# A helical minibinder against phosphocarrier protein HPr

The binder covers a mostly helical surface of HPr from Actinomycetaceae, where alanine, leucine and methionine side chains form a nonpolar patch bordered by polar and charged residues. All structures and outcomes described here are computed predictions, with no experimental confirmation.

Target sequence: MYTQTARVGSEVGLHARPAALIARKAQEFETAVFVTLGDETVEATSGLMIMTLGAQYGDEVVISSEDEEAVKQVSKLVEQAITPL

Starting binder, 70 residues: SRFYRRTAKKFARYLEQRPSEEHEDEIMEIVDEFLEKARNKSPATILRYYRQAKRRIREKFPDDFPDLDQ

Folding the sequences together gives this model.
């Protein structure tokens, strides 16, 4: 099991657009990917469940998977500022 | 609040069980609006916004979620 801490880079938090992008990336991998904030863990393949975490700008979440590349790529998206200009 | 988080999870889990890829983006936006409006509100207000969000989804996508309003 690989893990990486990712600091939420979206100024509005993990709302619909960032959550959808993260979910679509996680769906590219055959191995399950999880996002944890505090005591709450959700599957990264569900944008709806990601939004329920309530992760805000600057919060630290833990990305976990048995696929190390999935952890790296999902963490990268969590850290991006995905707010449209 | 525990009621807010429980309600949010219940909503997400129900919607996830009836996949509608054609409407996913619109459904996520409706849920996002609910999550933002209901944050830090009383349980009565959260429940009112929850019912409104369910009604919007049922009215826009009546064939996809026939039993959404309990």
């Amino acid at each position: 099991m690989y893990t990486q801490t990712a600091r939420v880079g979206s100024e509005v938090g993990l709302h619909a657009r960032p959550a959808a992008l993260i979910a679509r990336k996680a769906q590219e991998f055959e191995t399950a990917v999880f996002v944890t904030l505090g005591d709450e863990t959700v599957e990264a393949t569900s944008g709806l469940m990601i939004m329920t975490l309530g992760a805000q700008y600057g919060d630290e979440v833990v990305i976990s998977s048995e696929d190390e590349e999935a952890v790296k790529q999902v963490s990268k998206l969590v850290e991006q500022a995905i707010t449209p200009l | 609040s525990r009621f807010y988080r429980r309600t949010a999870k219940k909503f997400a889990r129900y919607l996830e069980q009836r996949p509608s890829e054609e409407h996913e983006d619109e459904i996520m936006e409706i849920v996002d609006e609910f999550l933002e409006k209901a944050r830090n509100k009383s349980p009565a207000t959260i429940l009112r916004y929850y019912r409104q969000a369910k009604r919007r989804i049922r009215e826009k996508f009546p064939d996809d979620f026939p039993d959404l309003d309990q």

At the start, the binder's first helix lies against target Glu40, Ser46, Leu48, Met49 and Thr52. Its second helix covers target His15, Ala16, Ala19, Ala20, Gly47, Leu48 and Met51. Each variant is made from, and compared with, the parent sequence, meaning the best design so far.

## 1. N40G

With N40G, the modelled interface is essentially unchanged, and the parent sequence stays. Binder Asn40 sits in a loop and has no lasting contact with the target. Neither does the glycine, which probably explains the indifference.

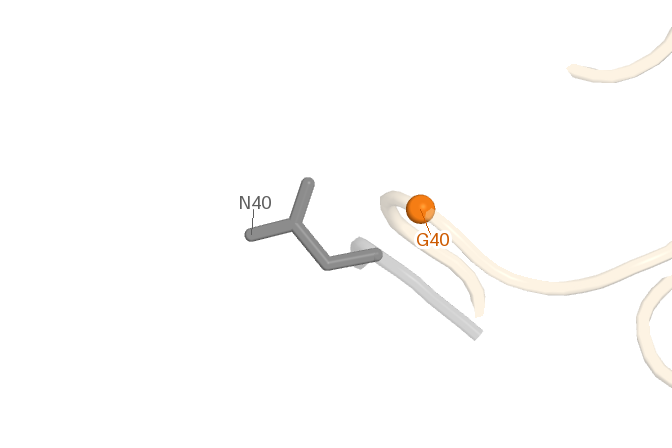
N40G, with the old side chain gray and the new one orange; target residues, blue in the close-ups, are too distant to be drawn here. These views use one predicted model apiece and draw its polar contacts as dashes; the description keeps to bonds found in a majority of the models.

## 2. R5A

The modelled interface deteriorates with R5A, which is dropped. Arg5, in the binder's first helix, only grazes target Glu40. Alanine makes no stable contact, and binder Arg13 also loses its packing against target Met49. A positive charge near the glutamate may help position this helix even without close contact.

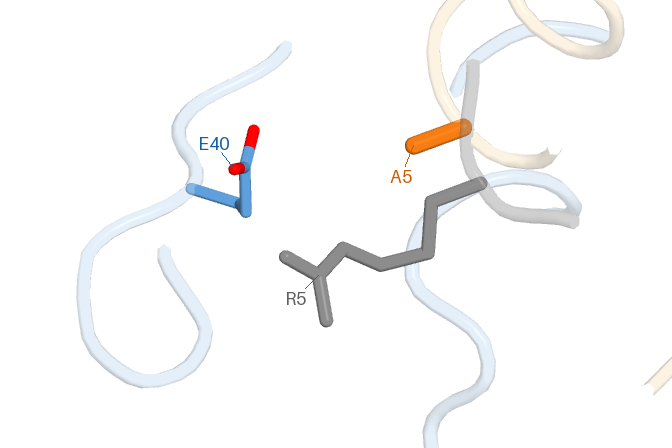
R5A beside target Glu40.

## 3. A12L, R13M, R39L

Combining A12L, R13M and R39L makes the modelled interface deteriorate sharply, and none is kept. In the parent sequence, first-helix Ala12 and Arg13 rest on target Leu48 and Met49 respectively, while loop residue Arg39 brushes target Gly54 and Gln56. The variant cannot be placed reliably on HPr. Crowding at position 12 is plausible, but the three effects cannot be separated.

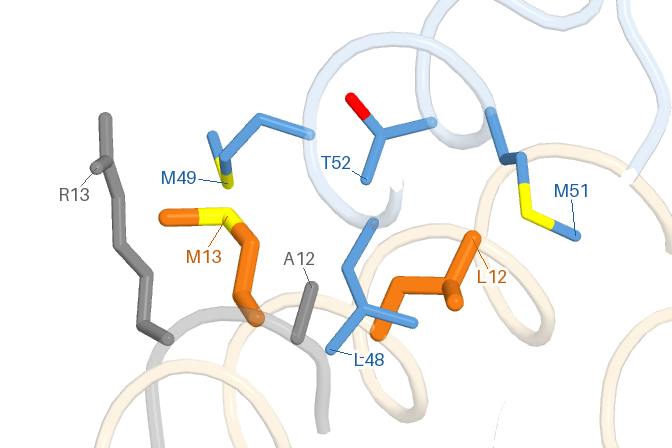
A12L and R13M with target Leu48, Met49, Met51 and Thr52.

## 4. A12Y

On its own, A12Y causes a large deterioration of the modelled interface and is discarded. The methyl group of binder Ala12 fits against target Leu48, whereas the tyrosine variant has no dependable docked position. The helix probably passes too close to the target here to accommodate an aromatic ring.

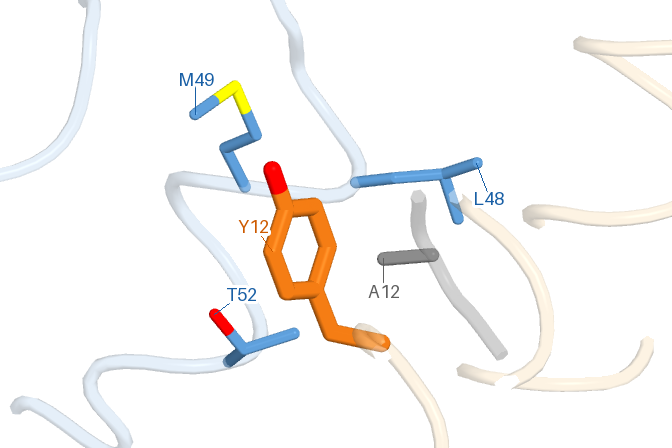
A12Y with target Leu48, Met49 and Thr52.

## 5. A12L, L15W, E29A

Under A12L, L15W and E29A, the modelled interface deteriorates severely, so the parent sequence stands. Binder Leu15 lies a turn beyond Ala12 and lightly touches the same target residue, Leu48; second-helix Glu29 just reaches target Ala16. The variant's placement is too uncertain to assign new contacts. Enlarging two side chains that face one leucine may leave the helix no room to settle.

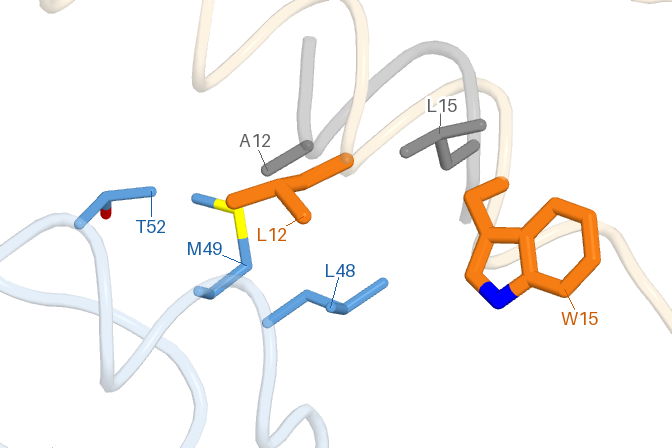
A12L and L15W near target Leu48, Met49 and Thr52.

## 6. M28K

M28K makes the modelled interface deteriorate and is not retained. Met28, in the binder's second helix, nestles among target Ala16, Ala19, Ala20, Gly47, Leu48 and Met51. Lysine preserves much of this packing but loses Ala19 and Ala20. Its hydrocarbon stem can mimic methionine, but its charged tip is probably costly in such nonpolar surroundings.

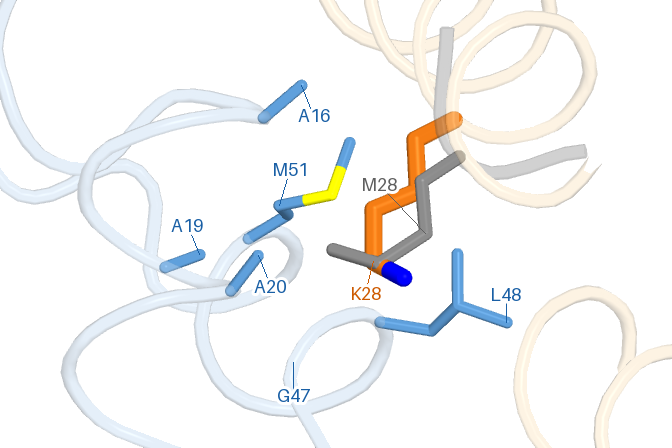
M28K among target Ala16, Ala19, Ala20, Gly47, Leu48 and Met51.

## 7. M28L

With M28L, the modelled interface deteriorates, and methionine stays. The binder's leucine reaches target Ala20, Leu48 and Met51, but gives up Ala16, Ala19 and Gly47. Nonpolar character alone seems insufficient: a shorter, branched side chain may follow this surface less closely than flexible methionine.

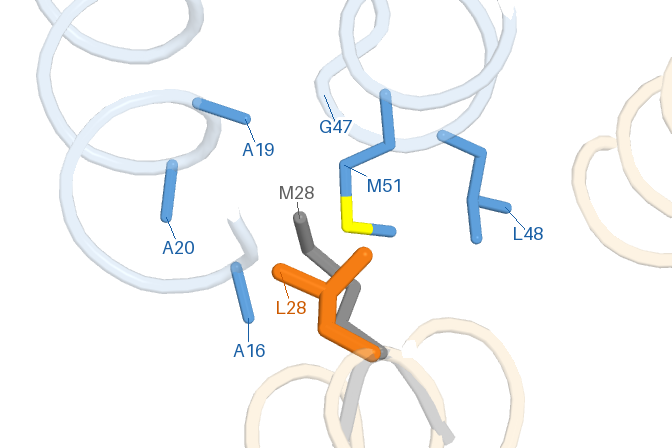
M28L with target Ala16, Ala19, Ala20, Gly47, Leu48 and Met51.

## 8. K9Y

The modelled interface deteriorates after K9Y, leaving the parent sequence in place. Binder Lys9 forms a salt bridge with target Glu40; tyrosine instead leans on target Met49, and the binder shifts. Binder Tyr4 now meets target Thr52, and binder Phe11 and Leu35 meet target Leu48. In exchange, binder Ala8 leaves target Thr52, Arg13 leaves target Met49, and Glu16 loses its hydrogen bond to target Ser46. The new packing apparently does not repay what is lost.

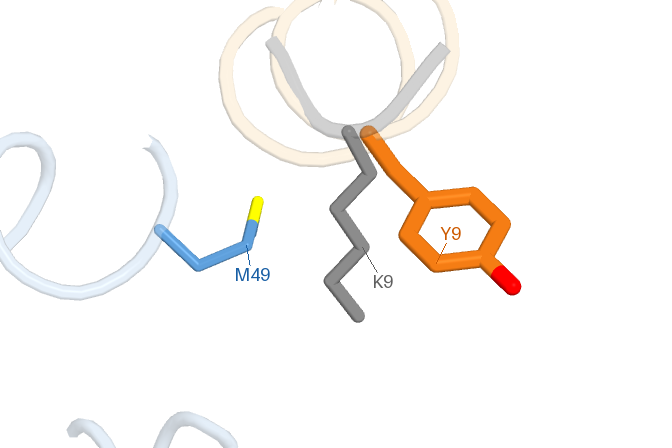
K9Y beside target Met49, with the old binder laid onto the new pose.

## 9. A12L, D32R, L35I

Together, A12L, D32R and L35I make the modelled interface deteriorate greatly, and all are dropped. In the parent sequence, second-helix Asp32 hydrogen-bonds to target His15 and lies against target Ala16 and Met51, while Leu35 also contacts that methionine. No trustworthy arrangement emerges for the variant. Arginine reverses the charge beside the histidine and adds bulk, but the larger residue at position 12 could also be responsible.

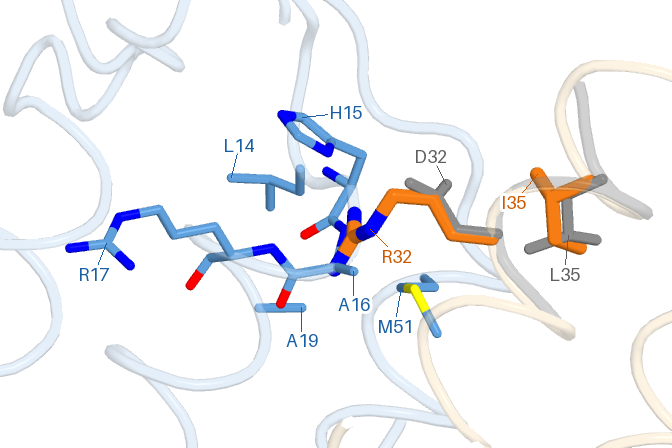
D32R and L35I near target His15, Ala16, Arg17 and Met51, with the variant laid onto the earlier design's pose.

## 10. A12F, R13P, E16D

A steep deterioration of the modelled interface follows A12F, R13P and E16D, so the variant is set aside. The binder shifts: its Phe12 only skims target Leu48, while Pro13 and Asp16 lose their predecessors' contacts with target Met49 and Ser46. Binder Val31 also leaves target Leu48, although binder Glu24 gains a salt bridge to target Arg24. Proline tends to disrupt helices and phenylalanine needs space, so either may unseat the first helix.

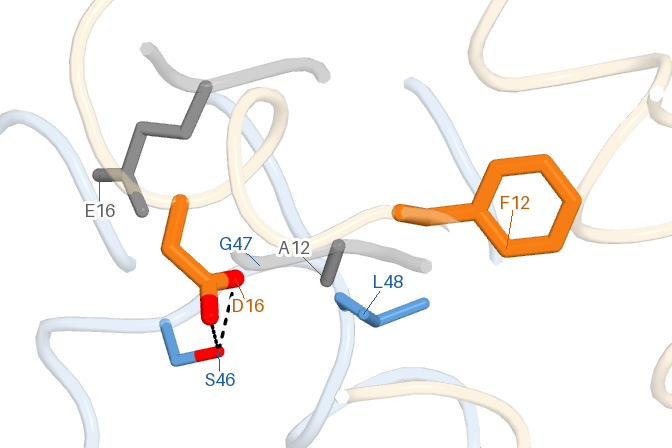
E16D and A12F near target Ser46, Gly47 and Leu48, with the old binder laid onto the new pose.

## 11. M28I

When M28I is introduced, the modelled interface deteriorates, and the substitution is rejected. The binder's isoleucine holds only target Ala16 and Met51, losing Ala19, Ala20, Gly47 and Leu48. Like lysine and leucine, it misses Ala19, suggesting that this site favors methionine's combination of reach, flexibility and neutrality.

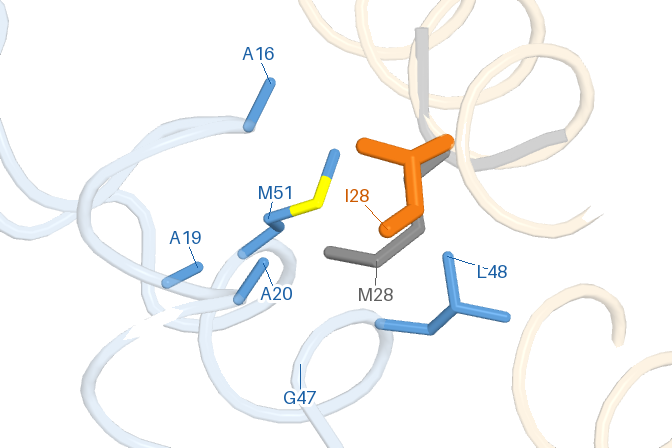
M28I among target Ala16, Ala19, Ala20, Gly47, Leu48 and Met51.

## 12. D25F

With D25F, the modelled interface improves, and this variant becomes the parent sequence. Asp25, in the binder's second helix, makes only glancing contact with target Arg24. Phenylalanine lies against target Ala16, Arg17 and Ala20. Alanine methyl groups and the hydrocarbon part of arginine suit an aromatic ring, so the gain likely comes from extending the nonpolar contact next to binder Met28.

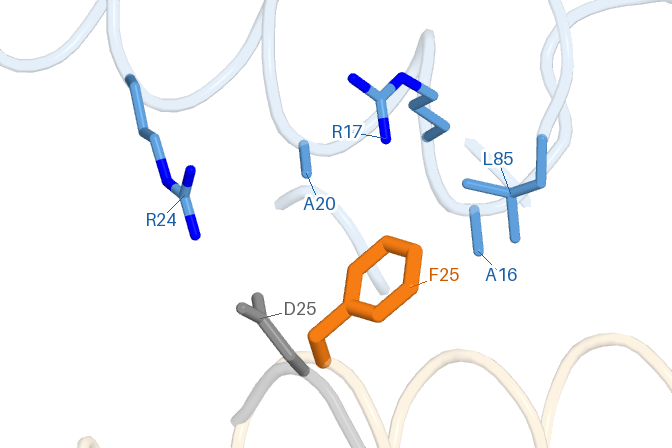
D25F with target Ala16, Arg17, Ala20, Arg24 and Leu85.

## 13. A12V, F25Y, D32I

The modelled interface deteriorates sharply with A12V, F25Y and D32I, and none carries forward. Binder Val12 still contacts target Leu48 and Met49, as alanine does in the parent sequence. Binder Tyr25 keeps target Arg17 and Ala20 but loses Ala16. Binder Ile32 remains against target His15 and Met51, yet cannot make aspartate's hydrogen bonds to His15 and the Ala16 backbone.

Elsewhere, binder Met28 leaves target Ala19, binder Val31 leaves target Leu48, and binder Glu24 forms a salt bridge with target Arg24. Covering polar target groups without a hydrogen-bond partner is a likely cost, though D32I is not tested alone.

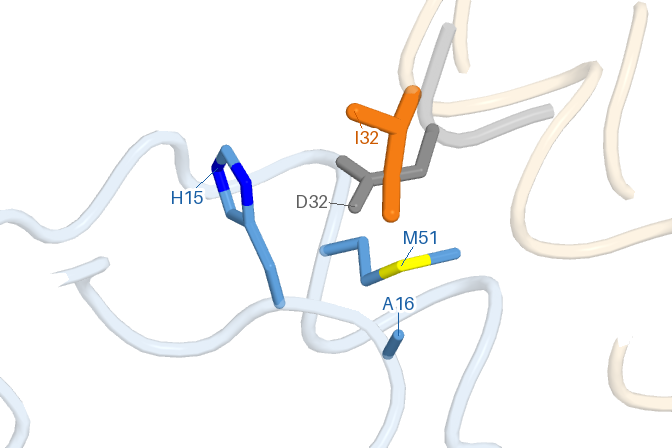
D32I with target His15, Ala16 and Met51.

## 14. E16D, Y50L, D69A

E16D, Y50L and D69A together improve the modelled interface, and all three join the parent sequence. Binder Glu16 is by now only loosely in touch with target Ser46, Leu48 and Met49. The shorter aspartate hydrogen-bonds to Ser46, and binder Leu15 settles against target Leu48. Binder positions 50, in the third helix, and 69, in a loop, have no persistent target contact before or after.

The contacts point toward E16D, but the other substitutions could act through the binder's fold. Asp16 makes no such bond beside Phe12 and Pro13 in variant 10, so any benefit seems to depend on a well-seated helix.

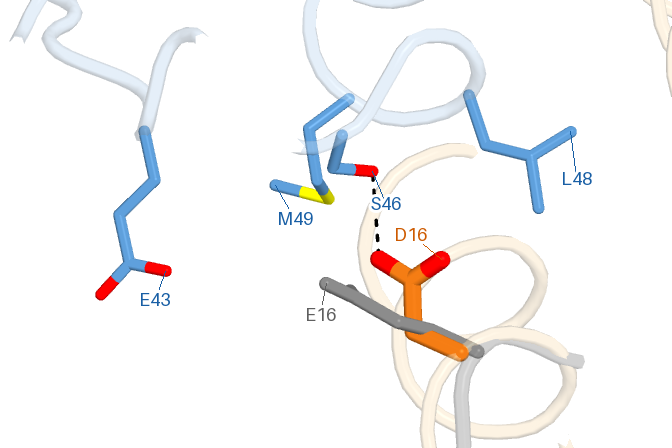
E16D with target Glu43, Ser46, Leu48 and Met49.

## 15. R5K, L15G, L35Y

After R5K, L15G and L35Y, the modelled interface deteriorates greatly, and the parent sequence is retained. Binder Lys5 forms a salt bridge with target Glu40, which arginine hardly reaches, and Tyr35 adds target Thr52 to leucine's contact with Met51. However, binder Gly15 gives up most of the packing on target Leu48.

Binder Val31 also loses target Met51, and Asp32 loses both its packing and its backbone hydrogen bond at target Ala16. The salt bridge from binder Glu24 to target Arg24 reappears. Glycine may weaken the first helix while tyrosine pries at the second, outweighing the added contacts.

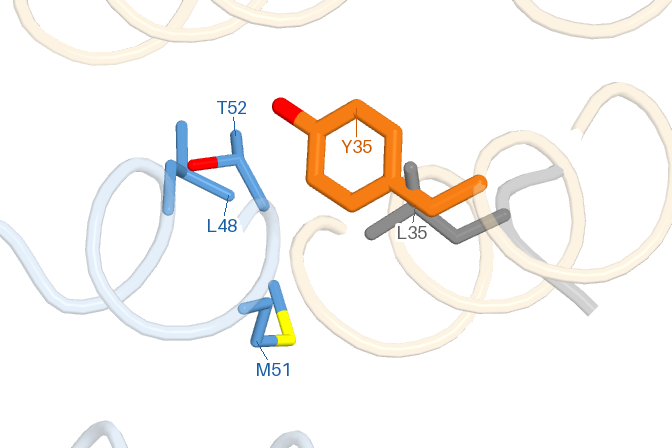
L35Y beside target Leu48, Met51 and Thr52.

## 16. T45E

T45E leaves the modelled interface about level and is not adopted. Position 45 lies in the binder's third helix, where neither threonine nor glutamate consistently meets the target, so the added charge appears to matter little.

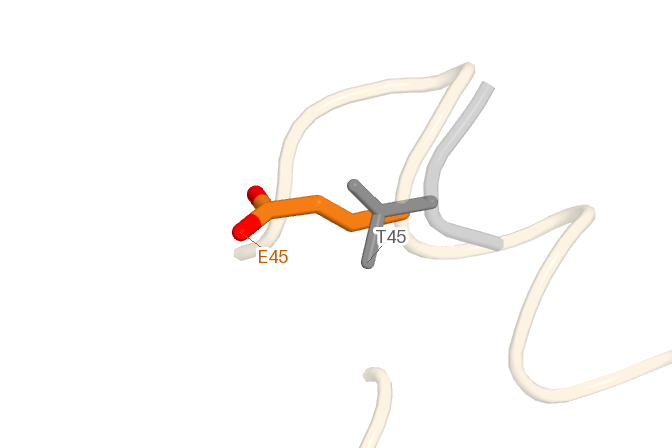
T45E, with no target residue near enough to be drawn.

## 17. R13F, D16S, M28L

With R13F, D16S and M28L, the modelled interface deteriorates, and the variant is discarded. Binder Phe13 only brushes target Met49, against which arginine packs. Ser16 trades the binder's hydrogen bond to target Ser46 for faint contact with Ser46 and Leu48. Binder Leu28 keeps most of methionine's partners but again misses target Ala19.

Binder Ala8 and Lys9 also part from target Thr52 and Met49 respectively, and Asp32 loses its bond to the backbone of target Ala16. M28L is unfavorable alone in variant 7 and probably contributes, while the share of the other substitutions is unknown.

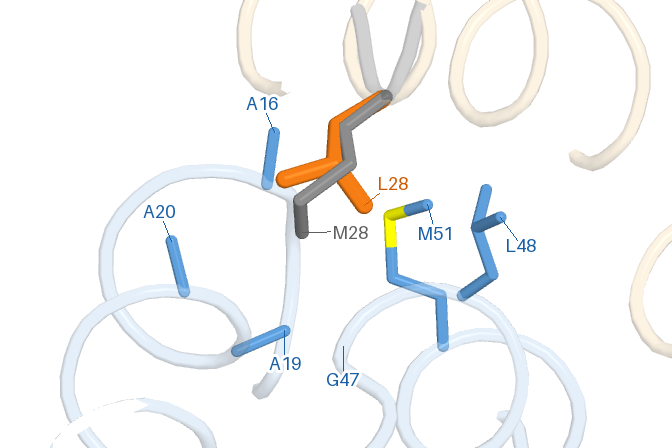
M28L surrounded by target Ala16, Ala19, Ala20, Gly47, Leu48 and Met51.

## The resulting design

The best design overall is variant 14, which carries E16D, D25F, Y50L and D69A. Its modelled interface improves on that of the starting binder and is predicted with confidence.

Final sequence: SRFYRRTAKKFARYLDQRPSEEHEFEIMEIVDEFLEKARNKSPATILRYLRQAKRRIREKFPDDFPDLAQ

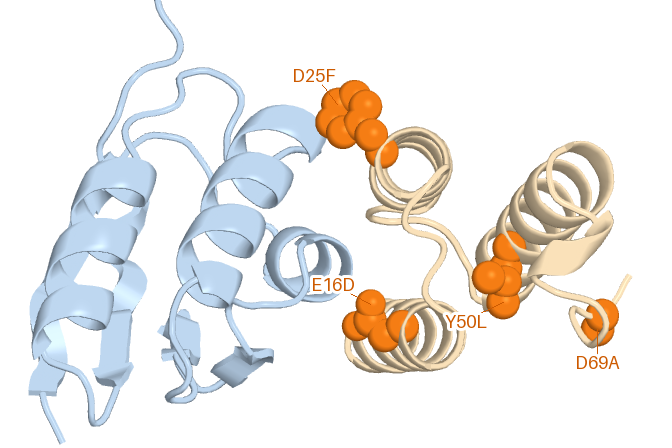
The whole final complex, with the target pale blue, the binder pale orange and side chains that differ from the start as orange spheres.

## What the predictions favor against HPr

The predictions favor a closely fitted nonpolar center. On the binder's second helix, flexible Met28 spans the target surface from Ala16 to Met51, and Phe25 extends that cover to target Arg17. Binder Leu15, Val31 and Leu35 supply aliphatic packing around target Leu48 and Met51. On the first helix, small Ala8 and Ala12 sit against target Thr52 and Leu48, while the long side chains of Lys9 and Arg13 lie along target Met49.

At the edges, the favored design uses acidic hydrogen-bond partners. Binder Asp32 engages target His15 and the Ala16 backbone, binder Glu36 also bonds to His15, and binder Asp16 meets target Ser46. None of these is tested by a single substitution, so their individual worth is less certain.

The predictions argue against bulk at binder position 12: every enlargement accompanies a large deterioration, although only tyrosine is tried alone. They also disfavor lysine or branched side chains in place of Met28, and the removal of the positive charges of Arg5 and Lys9 that face target Glu40 in the starting design. On the weaker evidence of combined substitutions, proline or glycine in the first helix and replacements for Asp32 are also best avoided.